The target, a HicB family protein: MKSRNMMAALWEEGGGYVAACPELGVASCGRTPADALSNLKDAVDLYMENARALGFADDLEGALLARRKFASTFEVEG

The starting design, a 79-residue minibinder: SPSGGKMTPRERRALQYLAVLARLSPDAAEERKRIVARAKAEPNGEVREILLEFAERVYEEASEEKKPVLQELIDLLKQ

Modelled complex:
């Protein structure tokens, strides 16, 4: 089985943490960043399992093919 | 493969909801209700209908341990 690195963005919200995977548009939360990330991993695993079971395996692979991945922040008015 | 593996934007959104909802523990009822309400509020009811179809199809193949959570989700979506 080939492992794959997925992106995660994490931020604090409402006394806890949110973790989101931008490649799949899935998010989870937790009391700590580590909990949020662990919950996100579980949700992503299930997303992939469900996508394959429902006949979307080819579309899933096309969306996740290895590419260079970058993260940044930027300033907005407000 | 129903559509040769190509996923529409609404199908993708339904899969996103399904992944989050199906992993919730049985005692996360308020969080489940909140997320289901968000899915029902999606425009024109299309995401809700697709999510229901996907949940029913996954239910048919699911282990006995996973069926109760999926049944609860199906029931909430039909309300």
């Amino acid at each position: 089985m080939k492992s794959r690195n997925m992106m995660a963005a994490l931020w604090e919200e409402g006394g806890g943490y949110v973790a989101a995977c931008p490649e799949l548009g899935v998010a989870s939360c937790g009391r700590t960043p580590a909990d949020a990330l662990s919950n996100l991993k579980d949700a992503v695993d299930l997303y992939m399992e469900n996508a394959r079971a429902l006949g979307f395996a080819d579309d899933l692979e096309g969306a996740l093919l290895a590419r260079r991945k970058f993260a940044s922040t930027f300033e907005v008015e407000g | 493969s129903p559509s040769g593996g190509k996923m529409t934007p609404r199908e993708r959104r339904a899969l996103q909801y399904l992944a989050v909802l199906a992993r919730l523990s049985p005692d996360a009822a308020e969080e489940r209700k909140r997320i289901v309400a968000r899915a029902k509020a999606e425009p024109n009811g299309e995401v809700r209908e697709i999510l229901l179809e996907f949940a029913e199809r996954v239910y048919e193949e699911a282990s006995e341990e996973k069926k109760p959570v999926l049944q609860e989700l199906i029931d909430l979506l039909k309300q």

The site lay along a helical stretch of the target, from N39 to D59, and the neighbouring loop and strand beginning at L24. Much of it was nonpolar, notably target A43, Y47, A51, L54 and F56. The binder set its first helix against this surface through E11, L15, Q16, L18, A19 and R23, with M7 reaching in from the preceding loop. From the binder's third helix, F54, R57 and V58 gathered around target L54, and K66 in its fourth helix paired with target E49.

All structures and outcomes described here were predicted computationally, and none was verified by experiment.

## Mutant 1: M7Y/E11N/V20I

With M7Y/E11N/V20I, the modelled interface deteriorated sharply, and the starting design remained the parent. Binder M7 had rested against target F56 and D59, E11 against F56, and V20 had only grazed target A27. The mutant could not be placed reliably. Changing two neighbours of target F56 at once may have been costly, but the substitutions could not be separated.

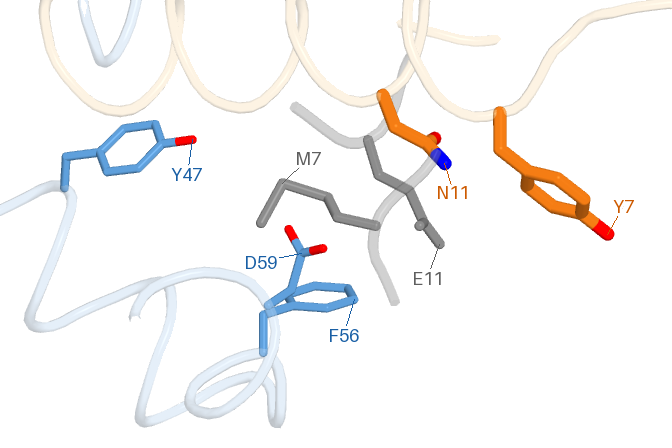
M7Y/E11N superposed on the parent's pose near target Y47, F56 and D59, with old side chains in gray, new ones in orange and target residues in blue. Throughout, dashed lines are the polar contacts of just the one model drawn; some don't hold up in repeat predictions, and the text doesn't count them.

## Mutant 2: E11K/L18F/V20E

E11K/L18F/V20E underperformed the parent badly in silico and was dropped. It reversed a charge beside target F56, enlarged the leucine lying against target N50 and put an acid near target A27. Any of these could have hurt, and there was no trustworthy binding mode to inspect.

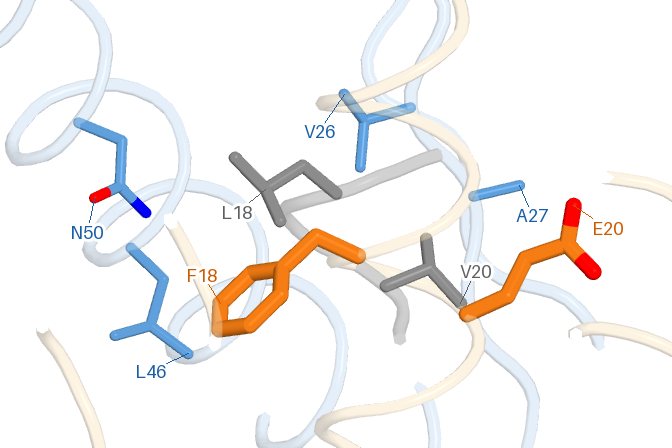
L18F/V20E beside target V26, A27, L46 and N50.

## Mutant 3: E49R

The binder substitution E49R improved the modelled interface and was carried forward. Neither glutamate nor arginine at this third-helix position made a persistent contact with the target, so the contacts did not explain the gain.

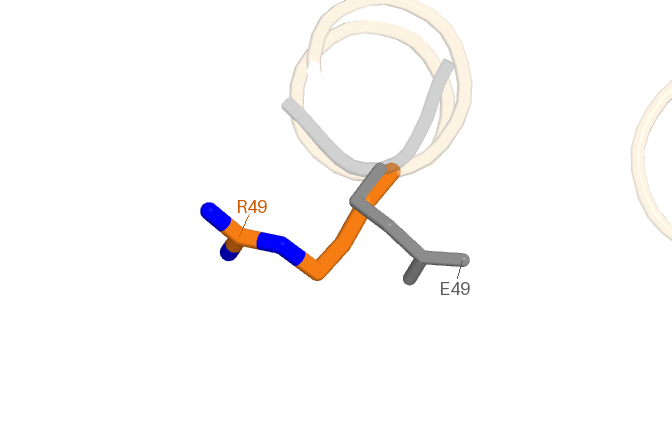
E49R on the binder, with no target residue near enough to draw.

## Mutant 4: R12E/F54M/S63P

R12E/F54M/S63P greatly underperformed its new parent in silico and was discarded. Binder F54 had packed against target L54 and F56, whereas R12 only brushed target Y47 and S63 made no lasting contact. Proline might have distorted the loop leading into the fourth helix, but without a dependable model the cause stayed open.

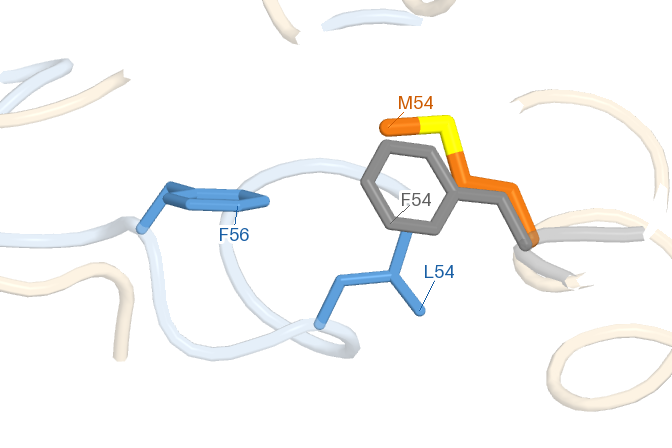
F54M superposed on the parent's pose, with target L54 and F56.

## Mutant 5: F54R

F54R alone made the modelled interface deteriorate severely, and the parent was kept. The binder's phenyl ring had lain against target L54 and F56, and with arginine no convincing complex emerged. The likely reason was the cost of burying a charged group against two hydrophobic side chains.

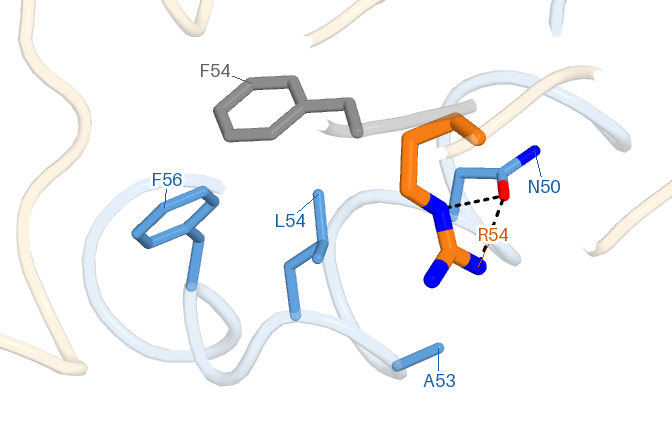
F54R among target N50, A53, L54 and F56.

## Mutant 6: R23S/F54M/K66R

R23S/F54M/K66R outperformed the parent in silico and replaced it. Binder S23 gave up the arginine's contacts with target N39, including a hydrogen bond to its backbone, but stayed against target D42 and A43. Binder M54 preserved the packing with target L54 and F56, and R66 the salt bridge to target E49, although L15 lost touch with target F56.

No new contact accounted for the gain. Methionine was evidently acceptable at binder position 54, which suggested that F54M had not by itself sunk mutant 4.

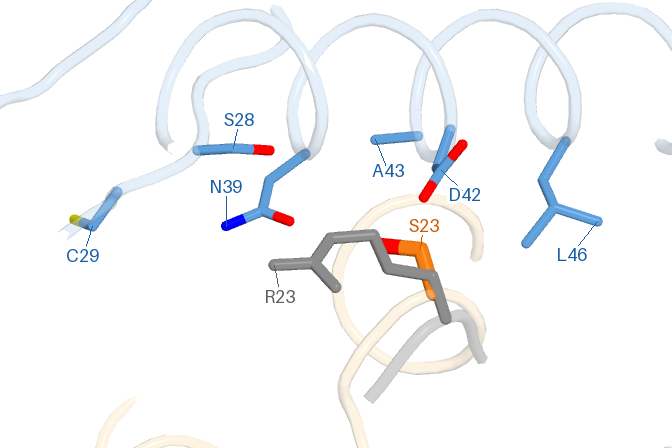
R23S with target S28, N39, D42 and A43.

## Mutant 7: R12F/R57V

The modelled interface deteriorated markedly with R12F/R57V, which was not retained. Binder R12, by now salt-bridged to target D59, became a ring lying against target L24 and Y47, while binder Q16 lost its own packing on Y47. Binder V57 still touched target L54, and V58 gained target N50. The ring may have crowded Q16, or valine may have suited the third helix poorly.

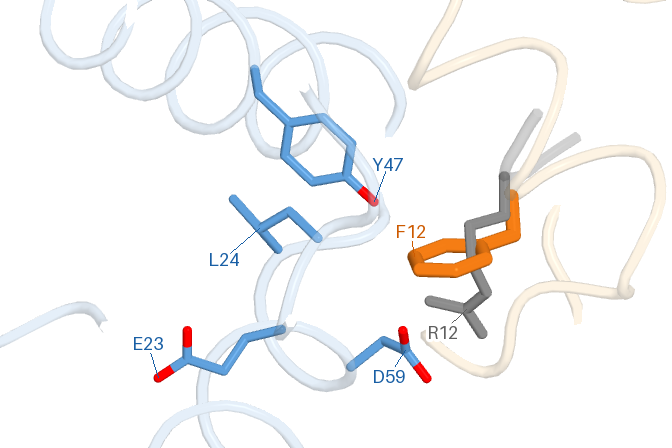
R12F near target E23, L24, Y47 and D59.

## Mutant 8: A22Q

A22Q improved the modelled interface and gave the next parent. The alanine had scarcely reached target L46, whereas glutamine packed against it and hydrogen-bonded to target N50. Its methylenes and terminal amide probably matched this pairing of a nonpolar and a polar neighbour. The salt bridge from binder R12 to target D59 disappeared, so it seemed dispensable.

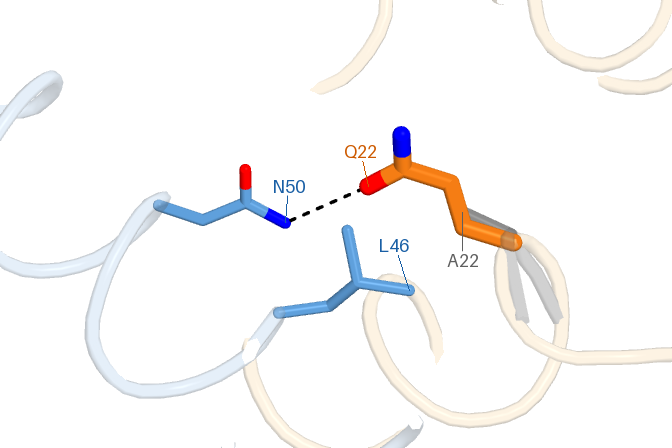
A22Q beside target L46 and N50.

## Mutant 9: M7I/L18Q/E31L

In silico, M7I/L18Q/E31L underperformed by a wide margin and was set aside. Binder M7 had packed against target F56 and D59, with a backbone hydrogen bond to the latter. Binder L18 had lain on target N50, and E31, in the second helix, had just skimmed target C29. The mutant's placement was too uncertain to interpret, though branching at position 7 and lost hydrophobicity at 18 were both plausible causes.

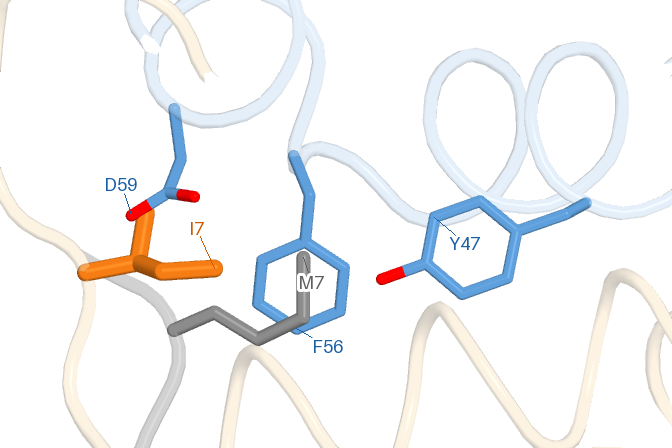
M7I overlaid on the parent's pose, with target Y47, F56 and D59.

## Mutant 10: P2F/Q22E/E65K

P2F/Q22E/E65K performed about as well as the parent in silico and was not adopted. Binder E22 kept the glutamine's contacts with target L46 and N50, F2 reached target L54 and F56, and K65 made no stable contact. Target D59 traded its hydrogen bond with binder M7 for one with G5 and regained its salt bridge with R12, while binder V58 met target N50. These extra contacts brought no net benefit.

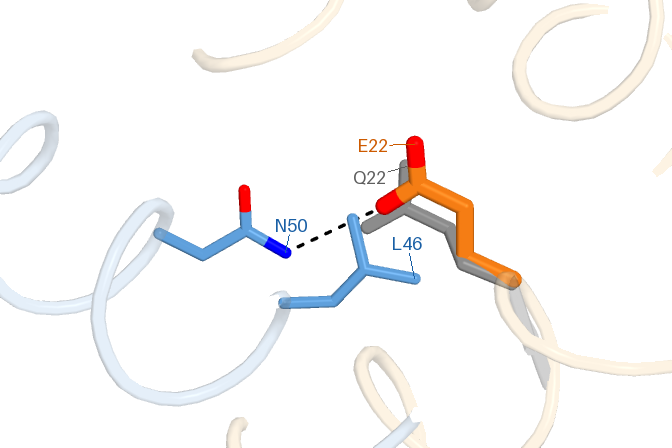
Q22E beside target L46 and N50.

## Mutant 11: K6S/R12E

K6S/R12E left the modelled interface essentially unchanged, so the parent stood. Both binder positions were peripheral, with 6 grazing target D59 and 12 grazing target Y47 before and after. Tolerance of R12E here shifted suspicion in mutant 4 toward S63P or the combination, although the parents differed.

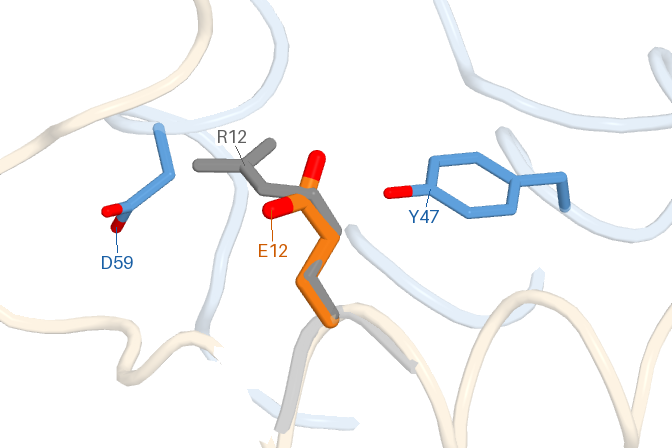
R12E near target Y47 and D59.

## Mutant 12: L15M/Q16N

L15M/Q16N underperformed the parent in silico and was rejected. Binder M15 retained target Y47, N50 and A51 and added L54 and F56. The shorter N16 stayed on target V26 but stopped packing against G25 and Y47, and its hydrogen bond moved from the backbone of target L24 to that of G25.

Elsewhere, binder M7 gained target Y47, R12 paired with target D59, and L18 lost target N50. The asparagine's reduced reach may have outweighed the added packing, but neither substitution was tested alone.

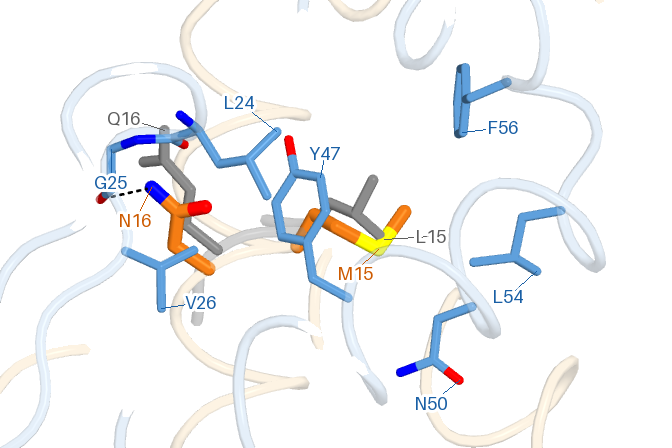
L15M/Q16N with target L24, G25, V26, Y47, N50, L54 and F56.

## Mutant 13: E11H

E11H made no appreciable difference in silico and was not kept. Histidine lay against target F56 as glutamate had, so the negative charge appeared unnecessary there.

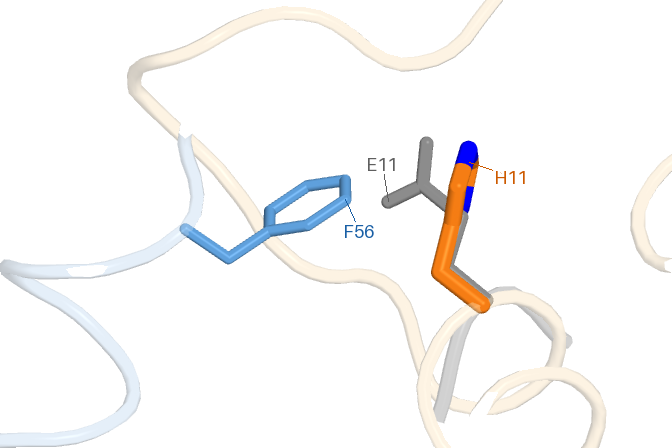
E11H next to target F56.

## Mutant 14: E11S

With E11S, the modelled interface was again about level with the parent, which stayed in place. Serine hardly reached target F56, implying that this contact contributed little. Position 11 thus became a less likely culprit in the first two mutants, although asparagine and lysine were never tried singly.

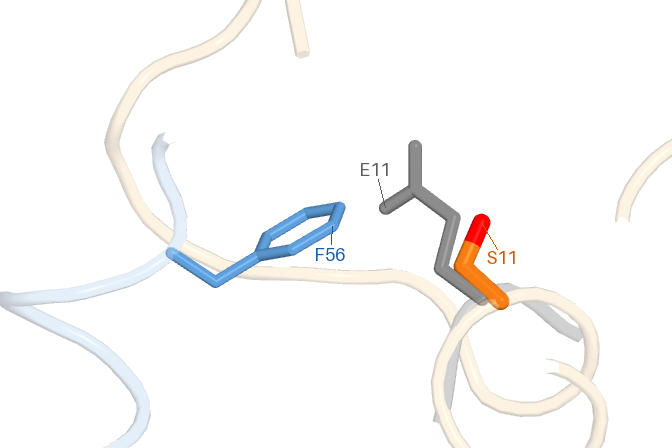
E11S next to target F56.

## Mutant 15: A19L/Q22V/M54G

A19L/Q22V/M54G caused a steep deterioration of the modelled interface and was abandoned. No reliable complex was predicted, and each substitution offered a possible reason. Binder A19 had sat against target L46 and Y47, perhaps with no room for leucine. Valine could not reproduce the hydrogen bond from Q22 to target N50, and glycine removed the side chain covering target L54 and F56.

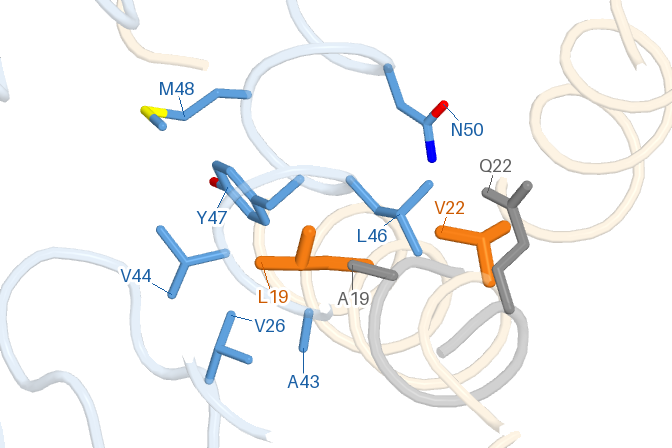
A19L/Q22V superposed on the parent's pose, with target A43, L46, Y47 and N50.

## Mutant 16: M7Q/V20W

M7Q/V20W outperformed the parent in silico, and both substitutions were carried forward. Binder Q7 kept the methionine's contacts with target F56 and D59, including the backbone hydrogen bond. Where V20 had only brushed target V26, A27 and A43, tryptophan lay along the target strand at A27, S28 and C29.

Binder S23 also gained a hydrogen bond to target S28 and A19 packed against target A43, while L18 lost target N50. The broad indole covering the strand seemed the likelier source of the gain, though no mutant isolated it.

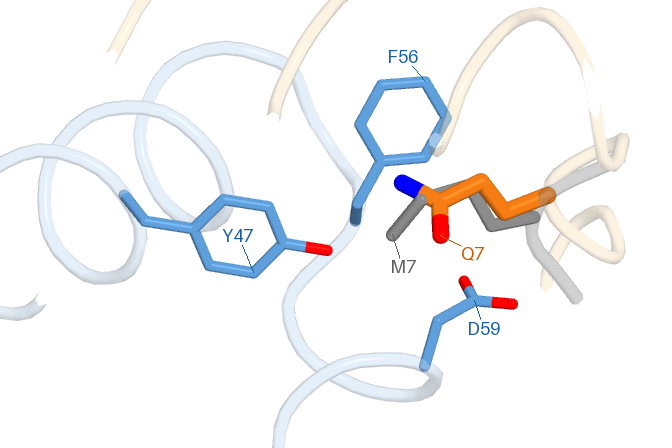
M7Q near target Y47, F56 and D59.

## Mutant 17: S3R

The modelled interface neither improved nor deteriorated noticeably with S3R, and the parent was retained. Neither side chain engaged the target consistently from this part of the binder's N-terminal loop.

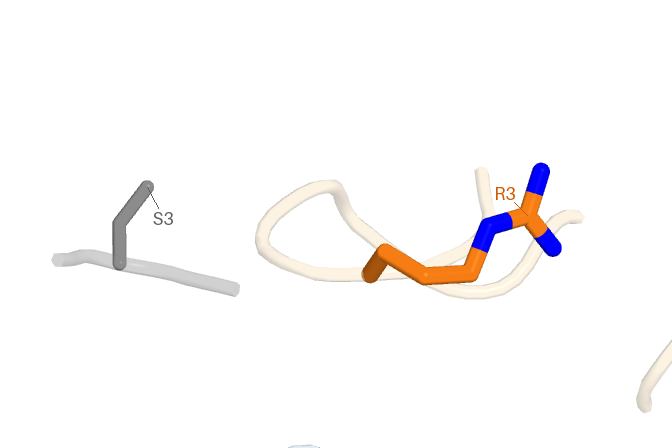
S3R with the parent overlaid on the mutant's pose and no target residue close enough to show.

## Mutant 18: L15I/R57T/R66F

L15I/R57T/R66F heavily underperformed the parent in silico and was discarded. Binder L15 had nestled against target Y47, N50 and A51, R57 had flanked target L54, and R66 had paired with target E49. Phenylalanine could not form that salt bridge, and two beta-branched residues may have strained their helices. With no credible placement for the mutant, these remained conjectures.

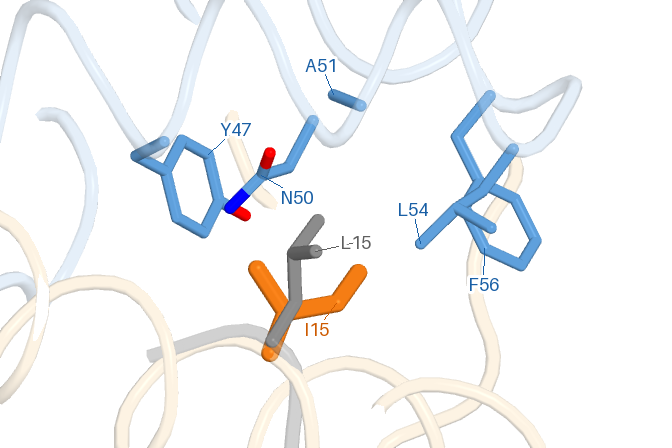
L15I overlaid on the parent's pose, with target Y47, N50, A51, L54 and F56.

## The final design and its interface

The best design was mutant 16, which far outperformed the start in silico and carried M7Q/V20W/A22Q/R23S/E49R/F54M/K66R. Its interface was predicted with confidence.

Its sequence: SPSGGKQTPRERRALQYLAWLQSLSPDAAEERKRIVARAKAEPNGEVRRILLEMAERVYEEASEERKPVLQELIDLLKQ

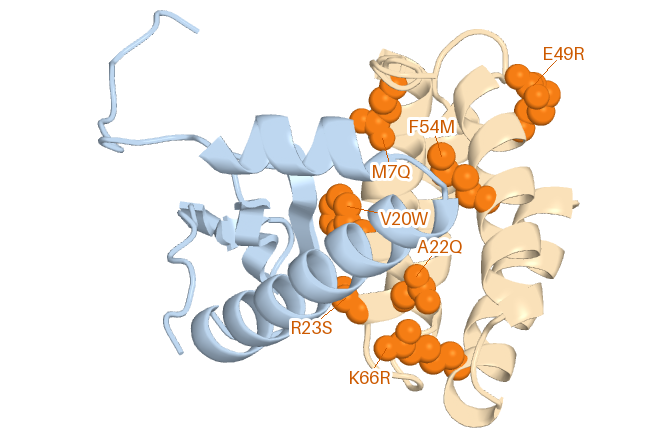
The final complex, with the target in pale blue, the binder in pale orange and side chains that differ from the start as orange spheres.

The predictions favored a first helix that spanned the target's helical face and the adjacent strand. Binder L15 covered target Y47, N50 and A51, while Q16 was long enough to touch Y47 and hydrogen-bond to the target backbone at L24 and G25. Small residues at binder positions 19 and 23 fitted near target A43, and a large aromatic at 20 covered target A27 to C29. The clearest single lesson at the interface was binder position 22, where a longer polar side chain could both pack on target L46 and hydrogen-bond to N50.

Around target L54 and F56, the models favored a hydrophobic residue at binder position 54, either phenylalanine or methionine, supported by R57 and V58. The better designs also kept methionine or glutamine at binder position 7 against target F56 and D59, and a basic residue at 66 opposite target E49. Arginine at binder position 49 helped for no visible reason, while positions 3, 6 and 11 tolerated some change.

The predictions argued most directly against arginine at binder position 54. More tentatively, since these came in combinations, they disfavored glycine there, a shorter side chain at 16, bulk at 19, an aromatic ring at 12 or 66, replacement of L18, proline at 63, and beta-branched residues at 7, 15, 22 or 57.